The target is N-acetylmuramoyl-L-alanine amidase from Gammaproteobacteria.

Target sequence: MLTQHLHVGVTTTFSPYHPQQIAALKSLAINILQRYPDVSPTNIIGHSDVSPGRKSDPGALFPWKELYLSGIGAWYDEETKTKYCKKFQTNLPNKNDILEKLKTYGYGTTKTEDAQVYQQLIRAFQLHFRPENYSGKVDIETVAILYSLVDKYKSSPRST

Starting binder sequence: DDDDDFSYFFPGLSSSEVLKVIREIFDDAADSLPPGATIQEVVDAFIDALEKAIKKNPGIDPEKIPIYLLYYILNKLLSLFR

Predicted structure:
């Protein structure tokens, strides 16, 4: 049962996932990762990550952080995010810098000169990593999370 | 649409080939399961079916994990045997 309507502090049609189904998914994913230890955490992704704007599954209530805490997939470090939040209070990166980081992390950035395409890409990122607010609007926290993920998984930038 | 989505995870397969592989994984796992199978039995059957599919289909990149497809297939198997 992938879709049950549930109101979760924000108007949404996403439904929570059953704990037994998540436990089964974790068992499956851990076994796959034991067989294929070279799988990068950044390659464990949802449909919305591959197809921003066209697909929204698994949705904002998918427990990406819970999976990460079990060794499955990518998640940002809170300390690094806090550092970037402070830094960006006075100097938020521009759209081109944000797109470069999204591309470095692994998102497709084609046709993002179109504002709706850009908003859909930001929304897809938020669905995965900042599900508390997936409006598709750039804000300090979204950019801080993005920079934290790139630092953690894709090589540290030296001048931020 | 879905063809582009599949090409990321299955670069050597057409969309019709991907759909066939997904069906074969599901059918292989389901055919091996008794009525009233436990969750772990379903997980084990799915793992075995997936491994067969990877060995049979060199276009599957095992370093890319489509967690949404895995969840979808797993949930359908659980619904049949739970």
């Amino acid at each position: 049962m992938l879709t049950q309507h549930l109101h979760v502090g924000v108007t949404t049609t996403f439904s929570p996932y059953h704990p037994q189904q998540i436990a089964a998914l974790k068992s499956l994913a851990i076994n796959i990762l034991q067989r294929y230890p070279d799988v990068s955490p950044t390659n464990i992704i949802g449909h919305s990550d591959v197809s921003p704007g066209r697909k929204s599954d698994p949705g904002a209530l998918f427990p990406w952080k819970e999976l990460y805490l079990s060794g499955i997939g990518a998640w940002y470090d809170e300390e690094t995010k806090t550092k970037y939040c402070k830094k960006f209070q006075t100097n938020l990166p521009n759209k081109n810098d944000i797109l470069e980081k999204l591309k470095t992390y692994g998102y497709g950035t084609t046709k993002t000169e179109d504002a709706q395409v850009y908003q859909q890409l930001i929304r897809a990122f938020q669905l995965h990593f900042r599900p508390e607010n997936y409006s598709g609007k750039v804000d300090i926290e979204t950019v801080a999370i993005l920079y934290s993920l790139v630092d953690k998984y894709k090589s540290s930038p030296r001048s931020t | 649409d879905d063809d582009d989505d599949f090409s990321y995870f299955f670069p050597g397969l057409s969309s019709s080939e991907v759909l066939k592989v997904i069906r074969e994984i599901f059918d292989d796992a389901a055919d091996s399961l008794p009525p009233g199978a436990t969750i772990q039995e379903v997980v084990d059957a799915f793992i075995d079916a997936l491994e067969k599919a990877i060995k049979k289909n060199p276009g599957i990149d095992p370093e890319k994990i489509p967690i949404y497809l895995l969840y979808y297939i797993l949930n359908k198997l659980l619904s049949l045997f739970r």

Nothing here is measured: every structure and every effect on binding is a computed prediction.

## Design 1: Y71E + L74F

The binder's Y71 rests against target Y17 and L25 and hydrogen-bonds to Q21, while its L74 touches target A24 and L25. Does Y71E + L74F increase predicted binding, decrease it or leave it unchanged?

It decreases it sharply, and no reliable complex emerges. A charge in this largely nonpolar patch, crowding by phenylalanine, or both could be responsible. The starting binder remains the current lead.

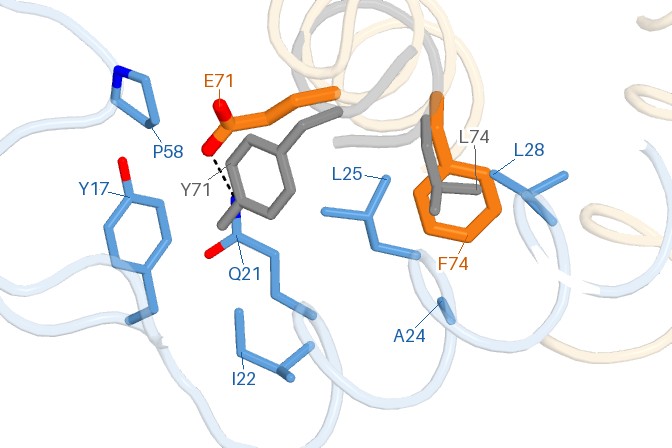
Y71E + L74F near target Y17, Q21, A24 and L25, with old side chains gray, new ones orange and target residues blue. Dashes in these pictures mark polar contacts in a single prediction; a bond that most other predictions lack is treated as absent in the text.

## Design 2: I54V + E63V

Binder I54 touches target Y36. Binder E63 hydrogen-bonds through its backbone to target N43 but sits near the like-charged D38. How does modelled binding shift, if at all, with I54V + E63V?

It shifts downward. The valines keep the Y36 contact and the backbone bond, and the charge repulsion is gone, so the contacts do not explain the decline.

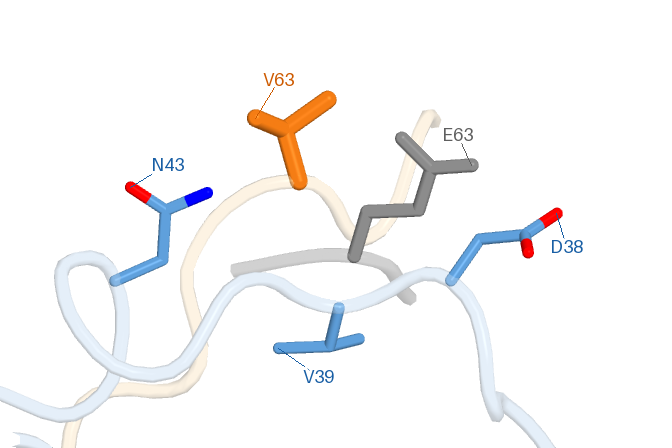
E63V beside target D38, V39 and N43.

## Design 3: I47A

On the binder's third helix, I47 lies against target L28 and N31. Is I47A predicted to harm or help the complex?

It helps, and this becomes the current lead. A47 keeps N31 and gains a backbone hydrogen bond to target R35. Binder D48 now forms a salt bridge with R35 and binder L74 reaches target L28, although binder N75 loses its hydrogen bond to target Q21. The smaller side chain probably lets the helices settle together.

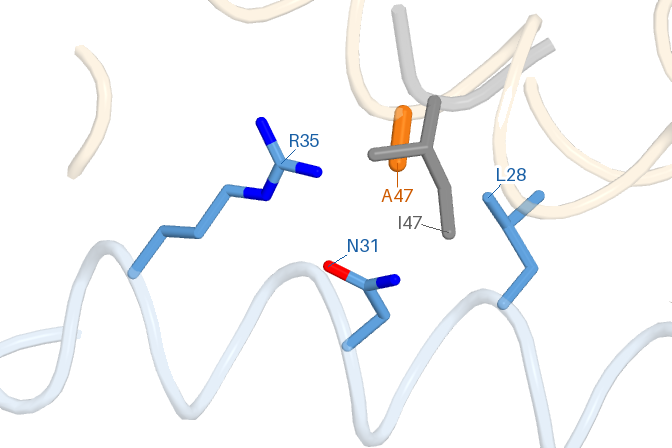
I47A beside target L28, N31 and R35.

## Design 4: P66E

P66, in the loop before the binder's fourth helix, only grazes target I45. Would you class predicted binding with P66E as increased, decreased or unchanged?

Greatly decreased. The binder docks differently, with E66 touching and hydrogen-bonding to target Y36. Proline may matter because its rigidity shapes the loop for its neighbors.

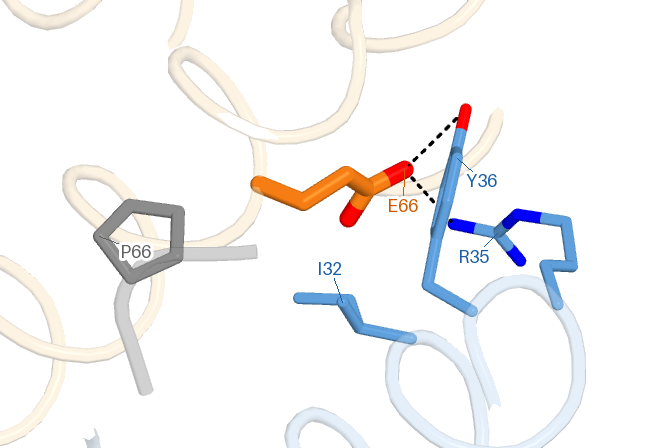
P66E near target I32, R35 and Y36, with the old binder laid onto the new pose.

## Design 5: I39L + I65F + R82K

Binder I39 touches target Q20 and A24, loop residue I65 meets target V39, and the terminal R82 has no lasting partner. Which way, if any, does I39L + I65F + R82K move computed binding?

Far downward, and the binder moves on the target. L39 keeps only A24, F65 meets target I32 instead, and K82 stays free. Binder Y71 loses its bond to target Q21. The bulky ring may displace the loop, but no change is tested alone.

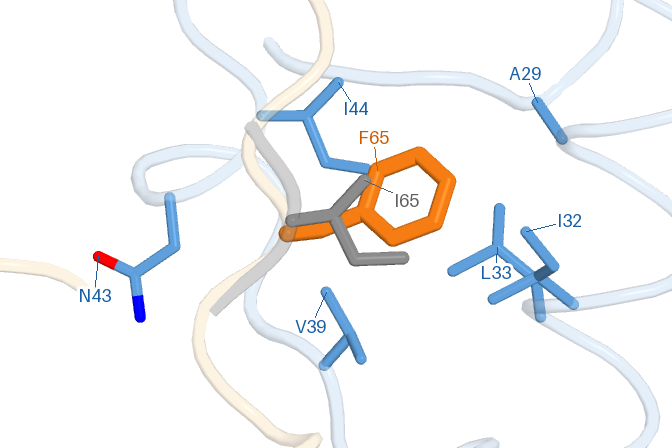
I65F among target I32, L33, V39 and I44.

## Design 6: I65R

In the current lead, binder I65 sits against the nonpolar target V39. Is I65R expected to be harmful or helpful?

Very harmful: the prediction finds no dependable binding position. A long, charged side chain probably cannot be buried among these hydrophobic residues.

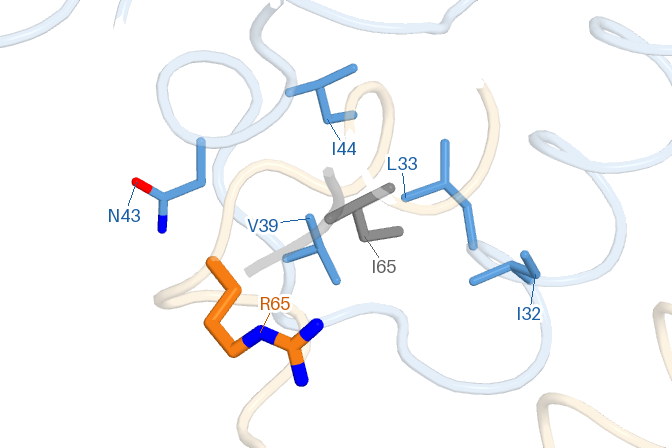
I65R, laid onto the current lead's pose, among target I32, L33, V39 and I44.

## Design 7: F6Y + E63G

Binder F6 makes no consistent target contact. Binder E63 still lies near target D38, its backbone bonded to N43. Is predicted binding increased, decreased or unchanged by F6Y + E63G?

Increased, making this the current lead. Y6 also stays clear of the target, while G63 keeps the backbone bond and sheds the charge. Valine removed that charge too, in a design that fared worse, so glycine's backbone freedom may count. The two changes cannot be credited separately.

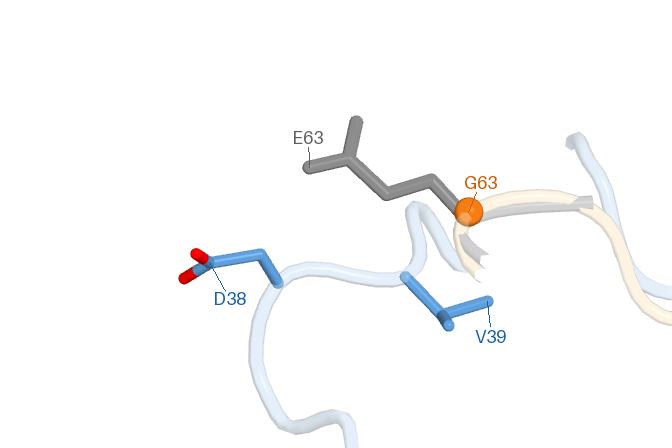
E63G beside target D38 and V39.

## Design 8: Q40P + I65V + I67A

Binder Q40 hydrogen-bonds to target S27. Binder I65 now touches target I32, L33, V39 and I44, and binder I67 touches target L25, F62 and W64. The two isoleucines also pair their backbones with target N43 and I45. How does Q40P + I65V + I67A shift modelled binding, if at all?

Steeply downward, with no trustworthy complex. Shrinking two anchors could leave cavities, and proline could disturb the helix.

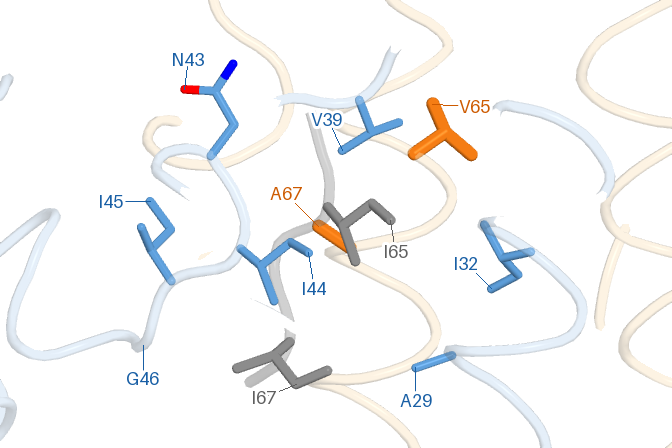
I67A + I65V, laid onto the current lead's pose, near target I32, V39, I44 and I45.

## Design 9: D48E

Binder D48 forms a salt bridge with target R35. Does D48E harm or help the modelled complex?

It harms it. E48 hardly reaches R35, binder A47 loses its bond to that arginine, and binder Y8 leaves target I45. The charge is the same, so the extra carbon probably misplaces the carboxylate.

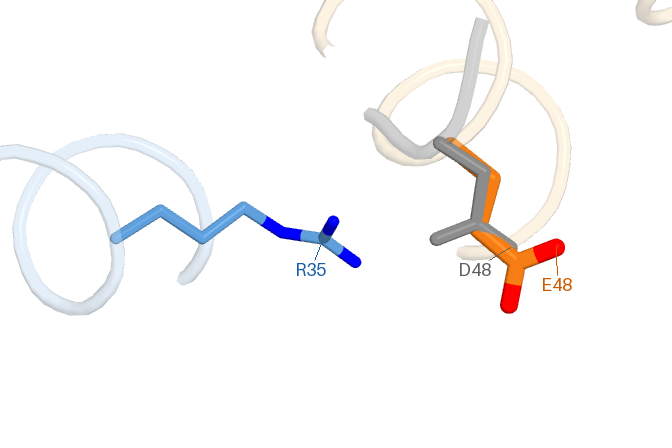
D48E beside target R35.

## Design 10: A47M + D48M + L70F

Binder A47 touches target N31, and both it and D48 engage target R35. Binder L70 meets target I32. Does expected binding increase, decrease or stay unchanged with A47M + D48M + L70F?

It decreases greatly. M47 spreads across target L28, N31, I32 and R35, and F70 keeps I32, but M48 finds no stable partner. The added bulk apparently cannot replace the polar bonds to R35.

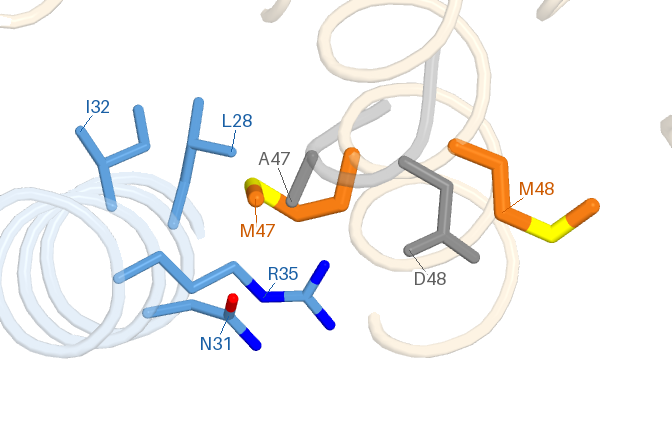
A47M + D48M near target L28, N31, I32 and R35.

## Design 11: Q40R + A47E + P66L

Binder Q40 bonds to target S27, A47 meets target N31 and R35, and P66 brushes target I45. What shift, if any, is predicted for Q40R + A47E + P66L?

A large downward one, with the binder displaced. R40 only skims S27, E47 touches target L28 and N31 without bridging to R35, and L66 meets target Y36. Binder D5 loses its bonds to target S51 and R54. Both replacements of P66 accompany an altered pose, which suggests that proline holds the loop in place.

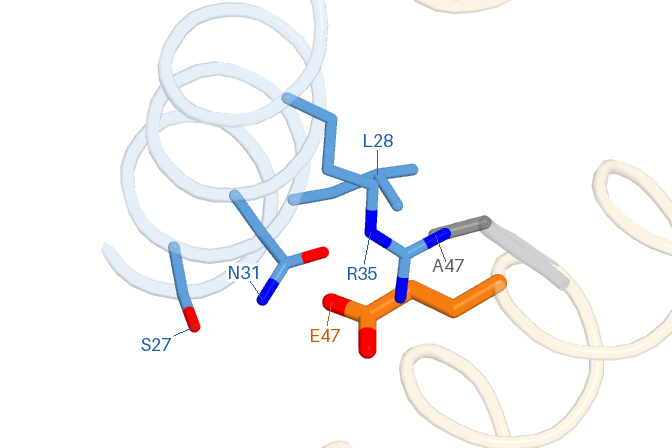
A47E near target S27, L28, N31 and R35.

## Design 12: D4M + K64P + Y71A

Binder D4 has no regular partner, and K64 leans on target N43. Binder Y71 covers target Y17, Q21 and L25, hydrogen-bonding to Q21. Is D4M + K64P + Y71A harmful or helpful to predicted binding?

Severely harmful. M4 and P64 make only glancing contact with target H47 and N43, respectively, and A71 retains just L25. Losing the ring and its hydroxyl is a plausible cause, though proline may also strain the loop.

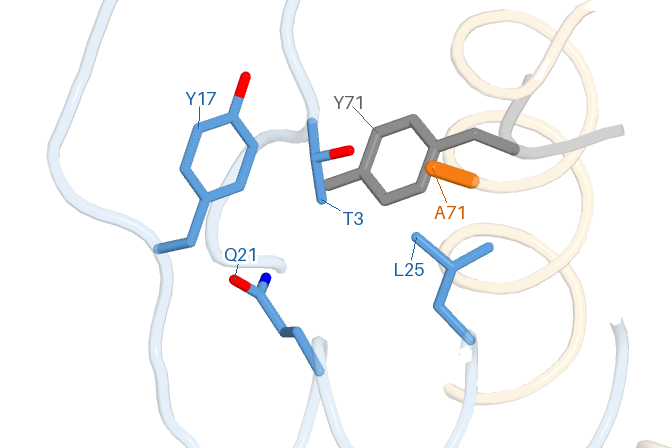
Y71A beside target Y17, Q21 and L25.

## Design 13: Y8R + F46N + I65E

Binder Y8 lies on target I45 and V50, F46 on target L28, and I65 in the hollow around target V39 and I44. Is computed binding increased, decreased or unchanged with Y8R + F46N + I65E?

Strongly decreased, with no credible docking. All three changes put polar or charged groups against hydrophobic surfaces, and any could be responsible.

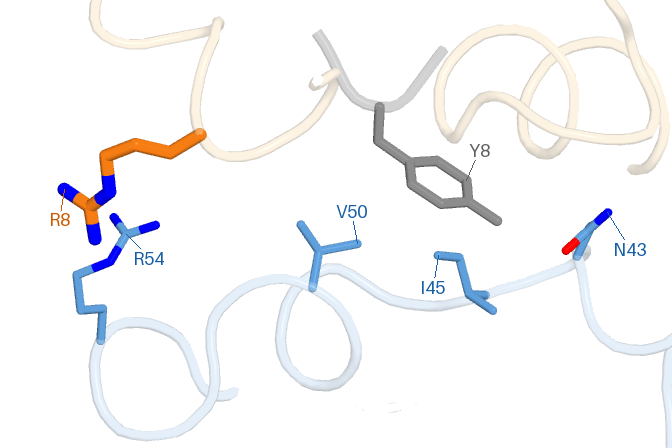
Y8R, laid onto the current lead's pose, near target I45, V50 and R54.

## Design 14: N75F

On the binder's fourth helix, N75 touches target Q21. Where does N75F shift predicted binding, if anywhere?

Downward. F75 keeps Q21 and adds target Y17, but binder Y71 leaves Y17 for target D57 and P58. Binder Y8 and A47 also lose contacts. The new ring seems to compete with Y71 for space.

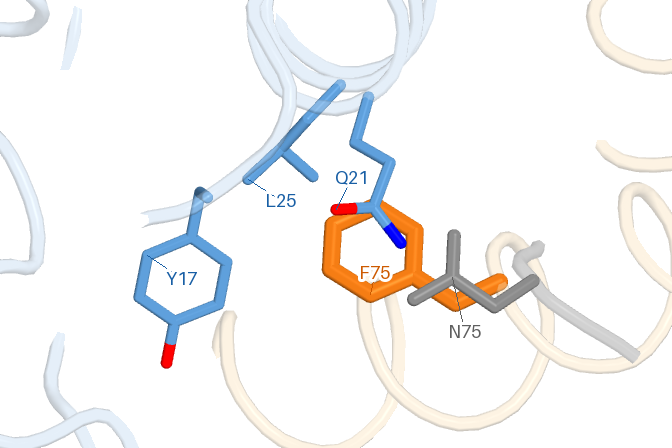
N75F beside target Y17, Q21 and L25.

## Design 15: F26Y + I65L

Binder F26 has no persistent target contact. Binder I65 touches target I32, L33, V39 and I44, with backbone bonds to N43 and I45. Would F26Y + I65L harm or help the predicted complex?

It would harm it. Y26 gains no contact, and L65 keeps only I32, I44 and the N43 bond. Leucine may fit less well in this setting, or Y26 may affect the binder's fold.

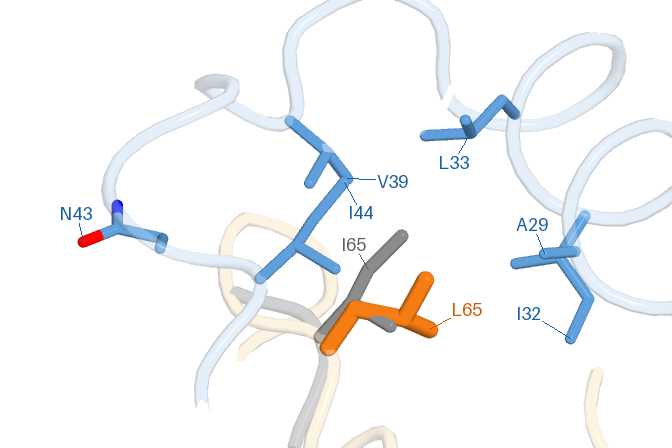
I65L among target I32, L33, V39 and I44.

## Design 16: I39T + K64Y + Y68M

Binder I39 touches target A24, K64 touches target N43, and Y68 lies over target G46 and H47. Does I39T + K64Y + Y68M increase modelled binding, decrease it or leave it unchanged?

It increases it, giving a new current lead. T39 scarcely meets A24, Y64 keeps N43, and M68 turns toward target D57 and P58. Binder Y8 takes over G46 and H47 and hydrogen-bonds to the backbone of target I45. Flexible methionine may make room for Y8, though its contribution is not isolated.

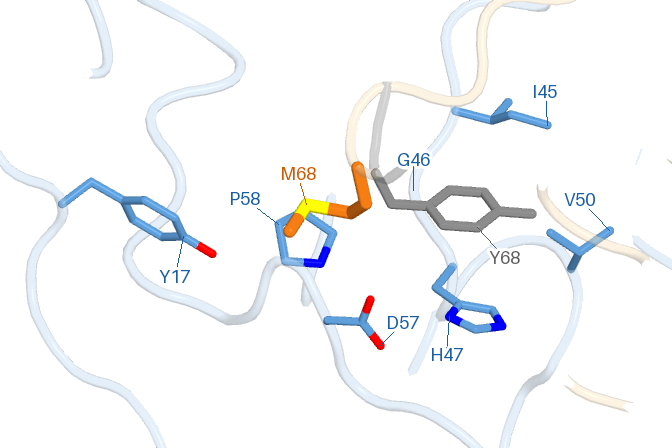
Y68M near target G46, H47, D57 and P58.

## Design 17: I65L + N75V

Binder I65 touches target L33, V39 and I44, with backbone bonds to N43 and I45. Binder N75 touches target Q21. How does predicted binding shift, if at all, with I65L + N75V?

It stays about level, so the current lead stands. L65 touches target A29, I32 and I44 and keeps both backbone bonds, while V75 keeps Q21. Binder D2 gains a salt bridge to target K55, but Y8 loses its recent gains. These effects may cancel, and leucine appears tolerable here.

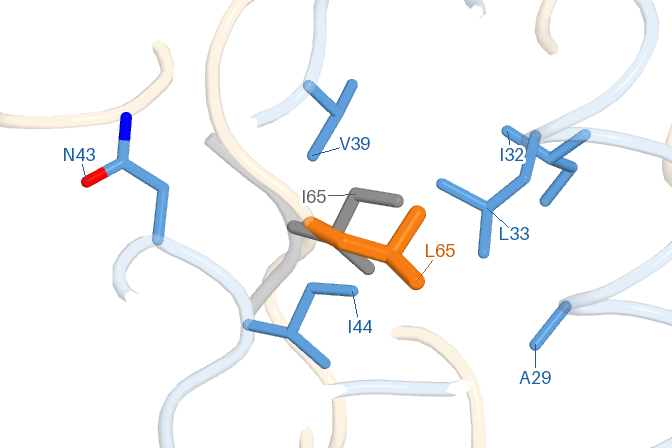
I65L among target A29, I32, V39 and I44.

## What the predictions favor

Design 16 is the best overall, with a confidently modelled interface and far better predicted binding than the start. It carries F6Y + I39T + I47A + E63G + K64Y + Y68M.

Final binder sequence: DDDDDYSYFFPGLSSSEVLKVIREIFDDAADSLPPGATTQEVVDAFADALEKAIKKNPGIDPGYIPIMLLYYILNKLLSLFR

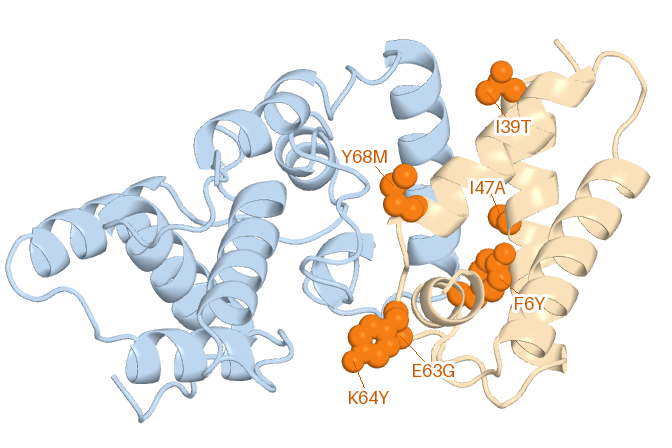
The final complex, with the target pale blue, the binder pale orange and side chains that differ from the start as orange spheres.

The predictions favor a hydrophobic center. Binder I65 and I67 fill nonpolar hollows while pairing their backbones with target N43 and I45, and binder F46, L50, L70 and L74 cover the target helix bearing L25, L28 and I32. The loop does best with glycine at 63, isoleucine (or sometimes leucine) at 65 and proline at 66.

Around that center, they favor a small residue at binder position 47 and aspartate at 48, facing target R35. Tyrosine suits position 71, beside target Y17 and Q21, and position 8, along target I45 to H47, with methionine nearby at 68. The support for G63, M68 and both tyrosines comes from combined changes.

The predictions argue against charge at binder position 65, losing the proline at 66, enlarging 47, lengthening or neutralizing 48, and crowding Y71 with a ring at 75.